The target was a DUF4258 domain-containing protein from Sorangium.

Target sequence: MISPAEIEAAINAGEVVEDYPEDMRGHSCLLLGSRDGGRPIHVVCAPKPDYLAFITAYIPHADQWSTDFRKRR

Starting nanobody, numbered sequentially along the chain: QVQLVESGGGLVQAGGSLRLSCAASGSTFSNRIRGWYRQAPGKQRELVAAIFGNIPANYADSVKGRFTISRDNAKNTVYLQMNSLKPGDTAVYYCNLLRLVDLRSVNYWGQGTQVTVSS

This is the structural model for those sequences.
Amino acid sequence: MISPAEIEAAINAGEVVEDYPEDMRGHSCLLLGSRDGGRPIHVVCAPKPDYLAFITAYIPHADQWSTDFRKRR
Amino acid sequence: QVQLVESGGGLVQAGGSLRLSCAASGSTFSNRIRGWYRQAPGKQRELVAAIFGNIPANYADSVKGRFTISRDNAKNTVYLQMNSLKPGDTAVYYCNLLRLVDLRSVNYWGQGTQVTVSS
């Protein structure tokens, strides 16, 4: 389970690694963040004019992503 | 603590151009500078252009084709290139940073830079 603090840190300081301008929920993006020990988390959010909408967070599978979790295999 | 500084405003004739700059100082949150808003006297503040990462995300209909938002990550600066300016573009222009604090969205605004377009 990914904590609220980990999600907040990823949204505030994480790197945008994918952009989804045409998502069904409107424009959204994928952020790369870290948890304890430097392990990766991915967070999807939709930046709205006045707020950030959290959508989901997950631990990326290493067989679907590059070693640094920035690019899809 | 994040502070946002806008610059590049001024007085310009209709049809002219200006480039606005927005930089974050005091910390390295500049990759979260998200866009430009404007407010004319007696009106509500409105979105002009937004950027997420390095990709322009949204333009107000009234500025499409005339304004371009961009980001220079090396300088921690977001720009608004304004071409073909019209008197209706006269406003104070604000850049915006949006963060989560205690899981709530918090907007940070600069002091603004005045743009005045004469006919």

All structures here were computed, and every effect on binding reflects a model's judgment of the predicted interface rather than a measurement.

The first variant put aspartate in place of Ser105 in the binder's CDR3 and was inferior by the score. Ser105 had rested against the target's Tyr51 and hydrogen-bonded to the backbone of its Leu52. With aspartate, no reliable binding mode emerged. A carboxylate normally cannot donate a hydrogen bond, and it may also have been repelled by the target's nearby Asp50.

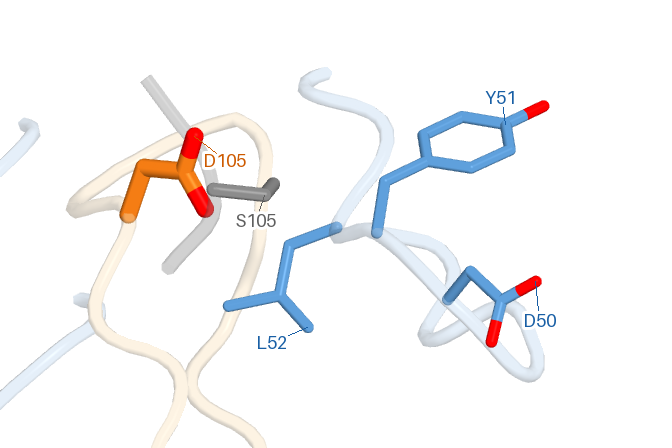
Aspartate in place of Ser105, overlaid on the parent pose near Asp50, Tyr51 and Leu52, with the old side chain gray, the new one orange and target residues blue. Each close-up shows one of several predicted models, with close polar atoms joined by dashes; the discussion ignores those that don't recur across predictions.

Methionine in place of Asp102, also in CDR3, left predicted affinity about the same. Both residues hydrogen-bonded to the target's Glu8 through their own backbone, which may explain why the side chain mattered little. Small gains and losses occurred elsewhere, and the parent sequence was kept.

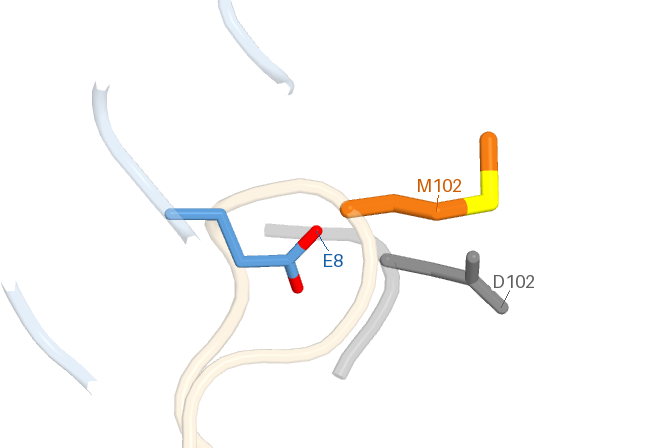
Methionine in place of Asp102, beside the target's Glu8.

With tyrosine in place of Phe52 in CDR2 and valine in place of Leu100 in CDR3, the modelled interface deteriorated. Phe52 had lain against the target's His27 and Pro47, while Leu100 had covered its Glu8, Ile11 and Leu52. The variant could not be placed with confidence. The added hydroxyl or the shorter valine might each have disturbed nonpolar packing.

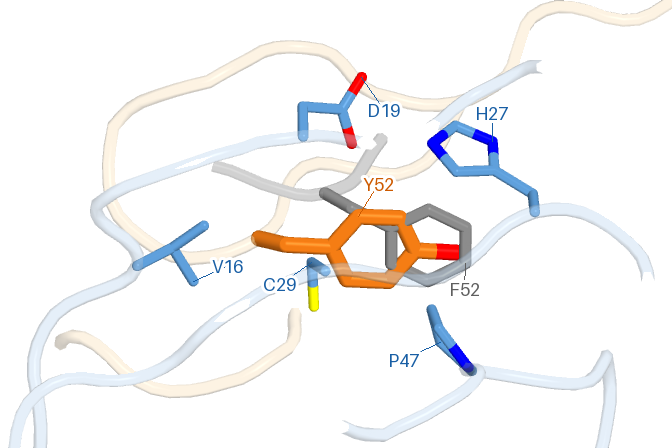
Tyrosine in place of Phe52, near the target's Val16, His27, Cys29 and Pro47.

Asparagine in place of both Arg32 in CDR1 and Ser105 was computed to be favorable, and this variant became the parent sequence. Arg32 had hydrogen-bonded to the target backbone at Ile11, Asn12 and Gly14. Asn32 only grazed Asn12, but the binder's neighboring Asn31 took up bonds to Ile11 and Asn12. Asn105 kept the bond to the target's Leu52 and now packed against that residue as well as Tyr51. Unlike aspartate, its neutral amide can donate hydrogen bonds, though neither mutation could be credited alone.

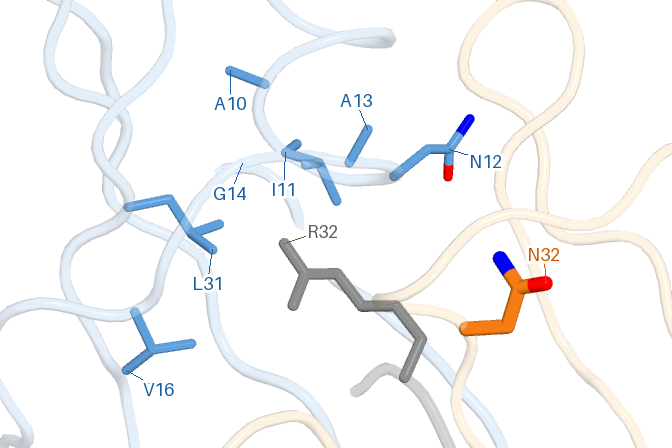
Asparagine in place of Arg32, near the target's Ile11, Asn12 and Gly14.

Predicted affinity was lower with histidine in place of Phe52 and glycine in place of Leu98 in CDR3. Histidine preserved the packing on the target's Pro47 and Leu52, but glycine all but gave up the leucine's contact with Asp50. The missing side chain or the more polar ring could have been responsible, and both mutations were dropped.

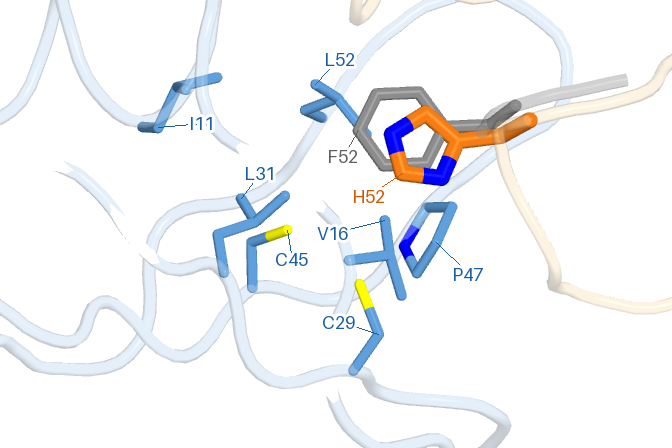
Histidine in place of Phe52, among the target's Ile11, Val16, Pro47 and Leu52.

A variant with methionine in place of Phe52, tryptophan in place of Leu100 and tyrosine in place of Asn105 was far inferior by the score. All three original residues had touched the target's Leu52, and the model found no dependable arrangement for the variant. Two bulkier rings may have crowded that patch, while methionine lacked the flat face of phenylalanine.

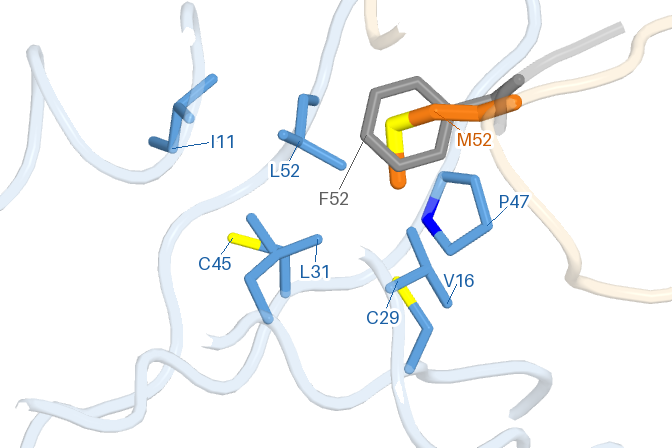
Methionine in place of Phe52, near the target's Cys29, Leu31, Pro47 and Leu52.

Leucine in place of Ile55 in CDR2, together with lysine in place of Leu103 in CDR3, was computed to be strongly unfavorable. Ile55 had packed against the target's Asp19 and His27, and Leu103 against its Pro4, Ile7 and Glu8. The predicted complex was too uncertain to show whether the altered branching or the new charge was at fault.

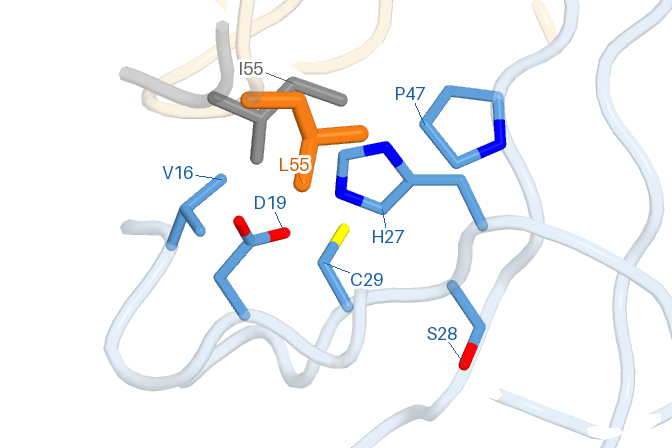
Leucine in place of Ile55, overlaid on the parent pose near the target's Asp19, His27 and Pro47.

The modelled interface deteriorated sharply with isoleucine in place of both Leu100 and Leu103 and proline in place of Val101. The binder's Val101 had scarcely reached the target, but the flanking leucines had made backbone hydrogen bonds to the target's Asn12 and Glu8. No trustworthy pose remained. Proline and β-branched residues restrict the backbone, so together they may have distorted this stretch of CDR3.

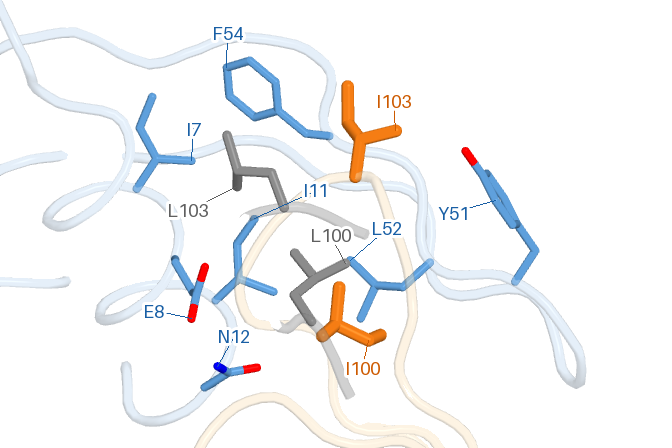
Isoleucine in place of Leu100 and Leu103, overlaid on the parent pose near the target's Ile7, Glu8, Ile11 and Leu52.

Isoleucine in place of Thr28 in CDR1, tyrosine in place of Asn58 in CDR2 and glycine in place of Asp102 gave higher predicted affinity, and all three were carried forward. Position 28 made no lasting target contact before or after. Tyr58 packed on the target's Pro49 as asparagine had, and aromatic rings generally suit proline. Gly102 kept the backbone bond to the target's Glu8 while removing a negative charge beside it. However, methionine had removed that charge in an earlier parent without benefit, so charge relief alone was an uncertain explanation.

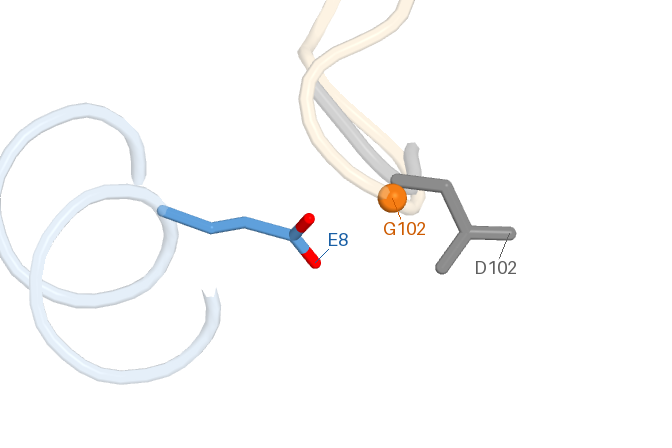
Glycine in place of Asp102, beside the target's Glu8.

Tyrosine in place of Phe52, paired with alanine in place of Val101, made predicted affinity much lower, and the model could not settle on a complex. Val101 had only brushed the target's Glu8, whereas Phe52 had packed on its Pro47 and Leu52. Suspicion therefore fell on a hydroxyl in nonpolar surroundings, although tyrosine was never tested alone.

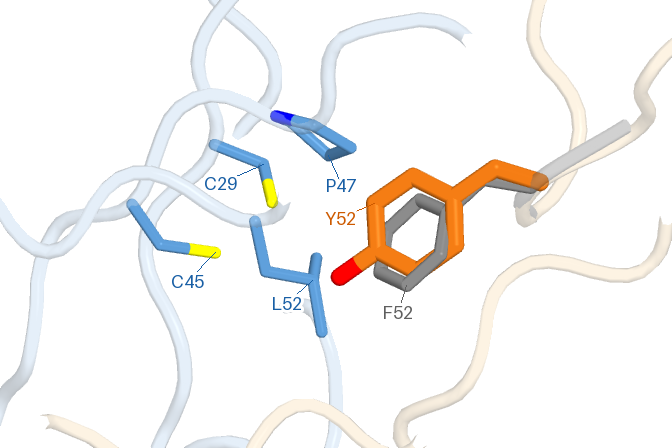
Tyrosine in place of Phe52, overlaid on the parent pose near the target's Cys29, Cys45, Pro47 and Leu52.

The modelled interface improved with histidine in place of Ile33 in CDR1, and the mutation joined the parent sequence. Isoleucine had packed on the target's Tyr51 and Leu52. Histidine still touched Leu52 and added hydrogen bonds to the backbone of Lys48 and Pro49, suggesting that this loop rewarded a polar ring. Meanwhile, the binder's Asn32 took over bonding to the target's Ile11 and Asn12 as residues 29 to 31 lost contacts.

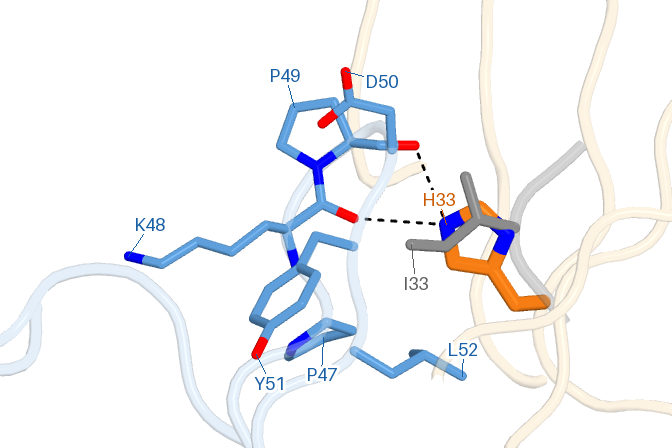
Histidine in place of Ile33, beside the target's Lys48, Pro49, Tyr51 and Leu52.

A variant carrying phenylalanine in place of Leu100 and proline in place of Leu103 was superior by the score and became the parent sequence. Phe100 kept the leucine's contacts with the target's Glu8, Ile11, Asn12 and Leu52, and also reached Phe54. Pro103 gave up the packing on the target's Pro4 and the backbone bond to Glu8, merely skimming Tyr51. Fuller coverage of the hydrophobic patch by Phe100 was a plausible, though unisolated, source of the gain.

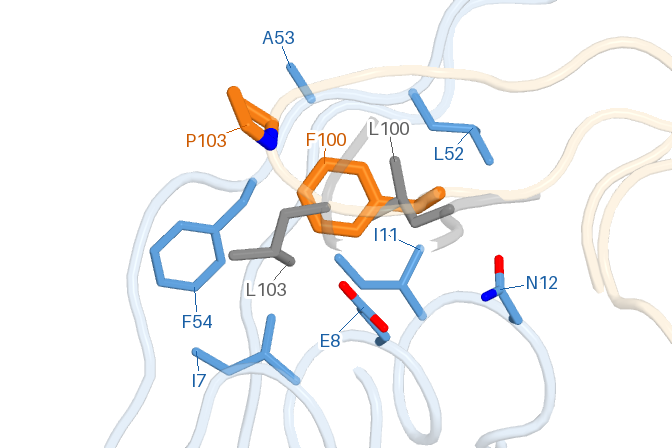
Phenylalanine in place of Leu100 and proline in place of Leu103, near the target's Glu8, Ile11, Leu52 and Phe54.

Leucine in place of Pro103, a reversion, was computed to be strongly unfavorable. It packed on the target's Pro4 and Ile7 and regained the bond to Glu8, yet the binder's Asn32 lost its hold on Ile11 and Asn12 to Asn31. The local contacts did not explain the drop. Perhaps leucine, tolerated beside Leu100, shifted the binder when combined with the larger Phe100.

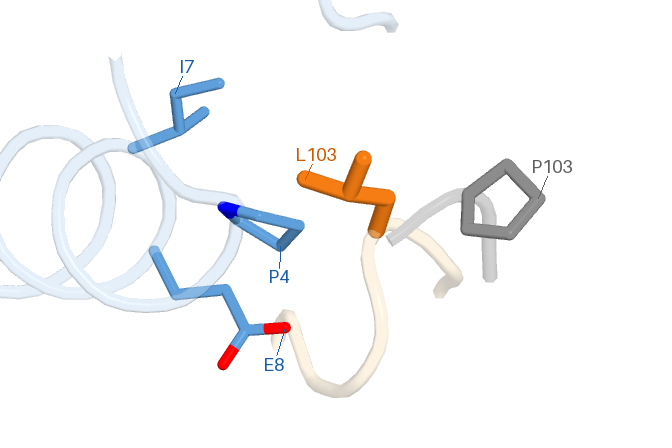
Leucine in place of Pro103, near the target's Pro4, Ile7 and Glu8.

Asparagine in place of Pro103 was roughly neutral by the score, so proline stayed. The asparagine made only glancing contact with the target's Phe54. This suggested that proline's rigidity was not essential, and that a compact residue making little contact was sufficient.

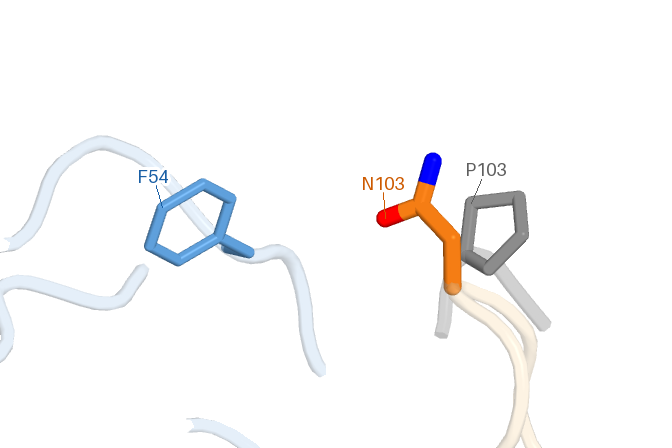
Asparagine in place of Pro103, near the target's Phe54.

Predicted affinity was far lower with tyrosine in place of Gly53 in CDR2. Glycine had hardly touched the target's Val16, whereas tyrosine packed on Val16, Leu31 and Pro47 and hydrogen-bonded to the backbone of Ile11. However, the binder's Phe52 lost its contacts with Ile11, Val16 and Cys29. The new ring apparently competed with its neighbor for the same surface.

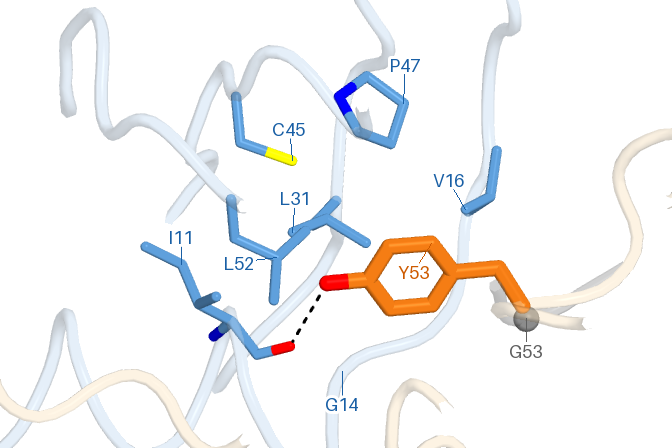
Tyrosine in place of Gly53, among the target's Ile11, Val16, Leu31 and Pro47.

Arginine in place of Asn32, leucine in place of Phe100 and glutamine in place of Asn105 caused the modelled interface to deteriorate severely, leaving no credible pose. The parent residues had all hydrogen-bonded to the target, Asn32 around Ile11 to Gly14, Phe100 at Asn12 and Asn105 at Leu52. Longer polar side chains may have overshot their partners, while leucine offered less surface, but these effects could not be separated.

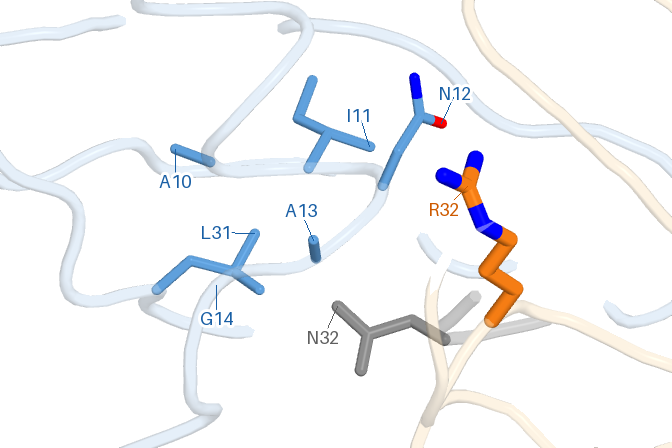
Arginine in place of Asn32, overlaid on the parent pose near the target's Ile11, Asn12 and Gly14.

The best design was therefore the parent sequence carrying Ile28, Asn32, His33, Tyr58, Phe100, Gly102, Pro103 and Asn105. It was far superior to the start by the score, and its interface was predicted with confidence.

Final sequence: QVQLVESGGGLVQAGGSLRLSCAASGSIFSNNHRGWYRQAPGKQRELVAAIFGNIPAYYADSVKGRFTISRDNAKNTVYLQMNSLKPGDTAVYYCNLLRFVGPRNVNYWGQGTQVTVSS

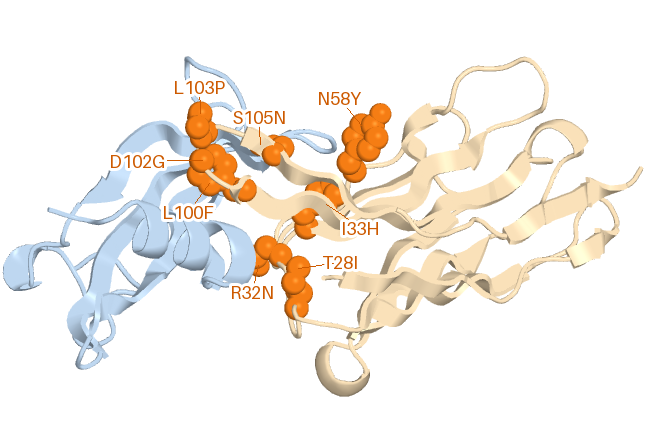
The final complex, with the target pale blue, the binder pale orange and side chains that differ from the start shown as orange spheres.

The predictions favored phenylalanine at two binder positions. Phe52 covered the target's nonpolar surface of Ile11, Val16, Cys29, Leu31, Cys45, Pro47 and Leu52, while Phe100 spanned Glu8, Ile11, Leu52 and Phe54. Further packing came from the binder's Ile55 on Asp19 and Pro47, Leu98 along Asp50 to Leu52, and Tyr58 on Pro49. Around these, the model preferred compact polar side chains that could bond to the target's backbone: Asn32 at Ile11 to Gly14, His33 at Pro49 and Asn105 at Leu52. Binder position 102 needed only its backbone to engage Glu8.

The predictions argued against aspartate at binder position 105, a bulky ring at 53, and leucine at 103 alongside Phe100, where proline or asparagine fared better. Every replacement of Phe52 was also disfavored, though always in combination with other mutations. Added contacts were computed to be a poor bargain when they displaced those of Phe52 or Asn32.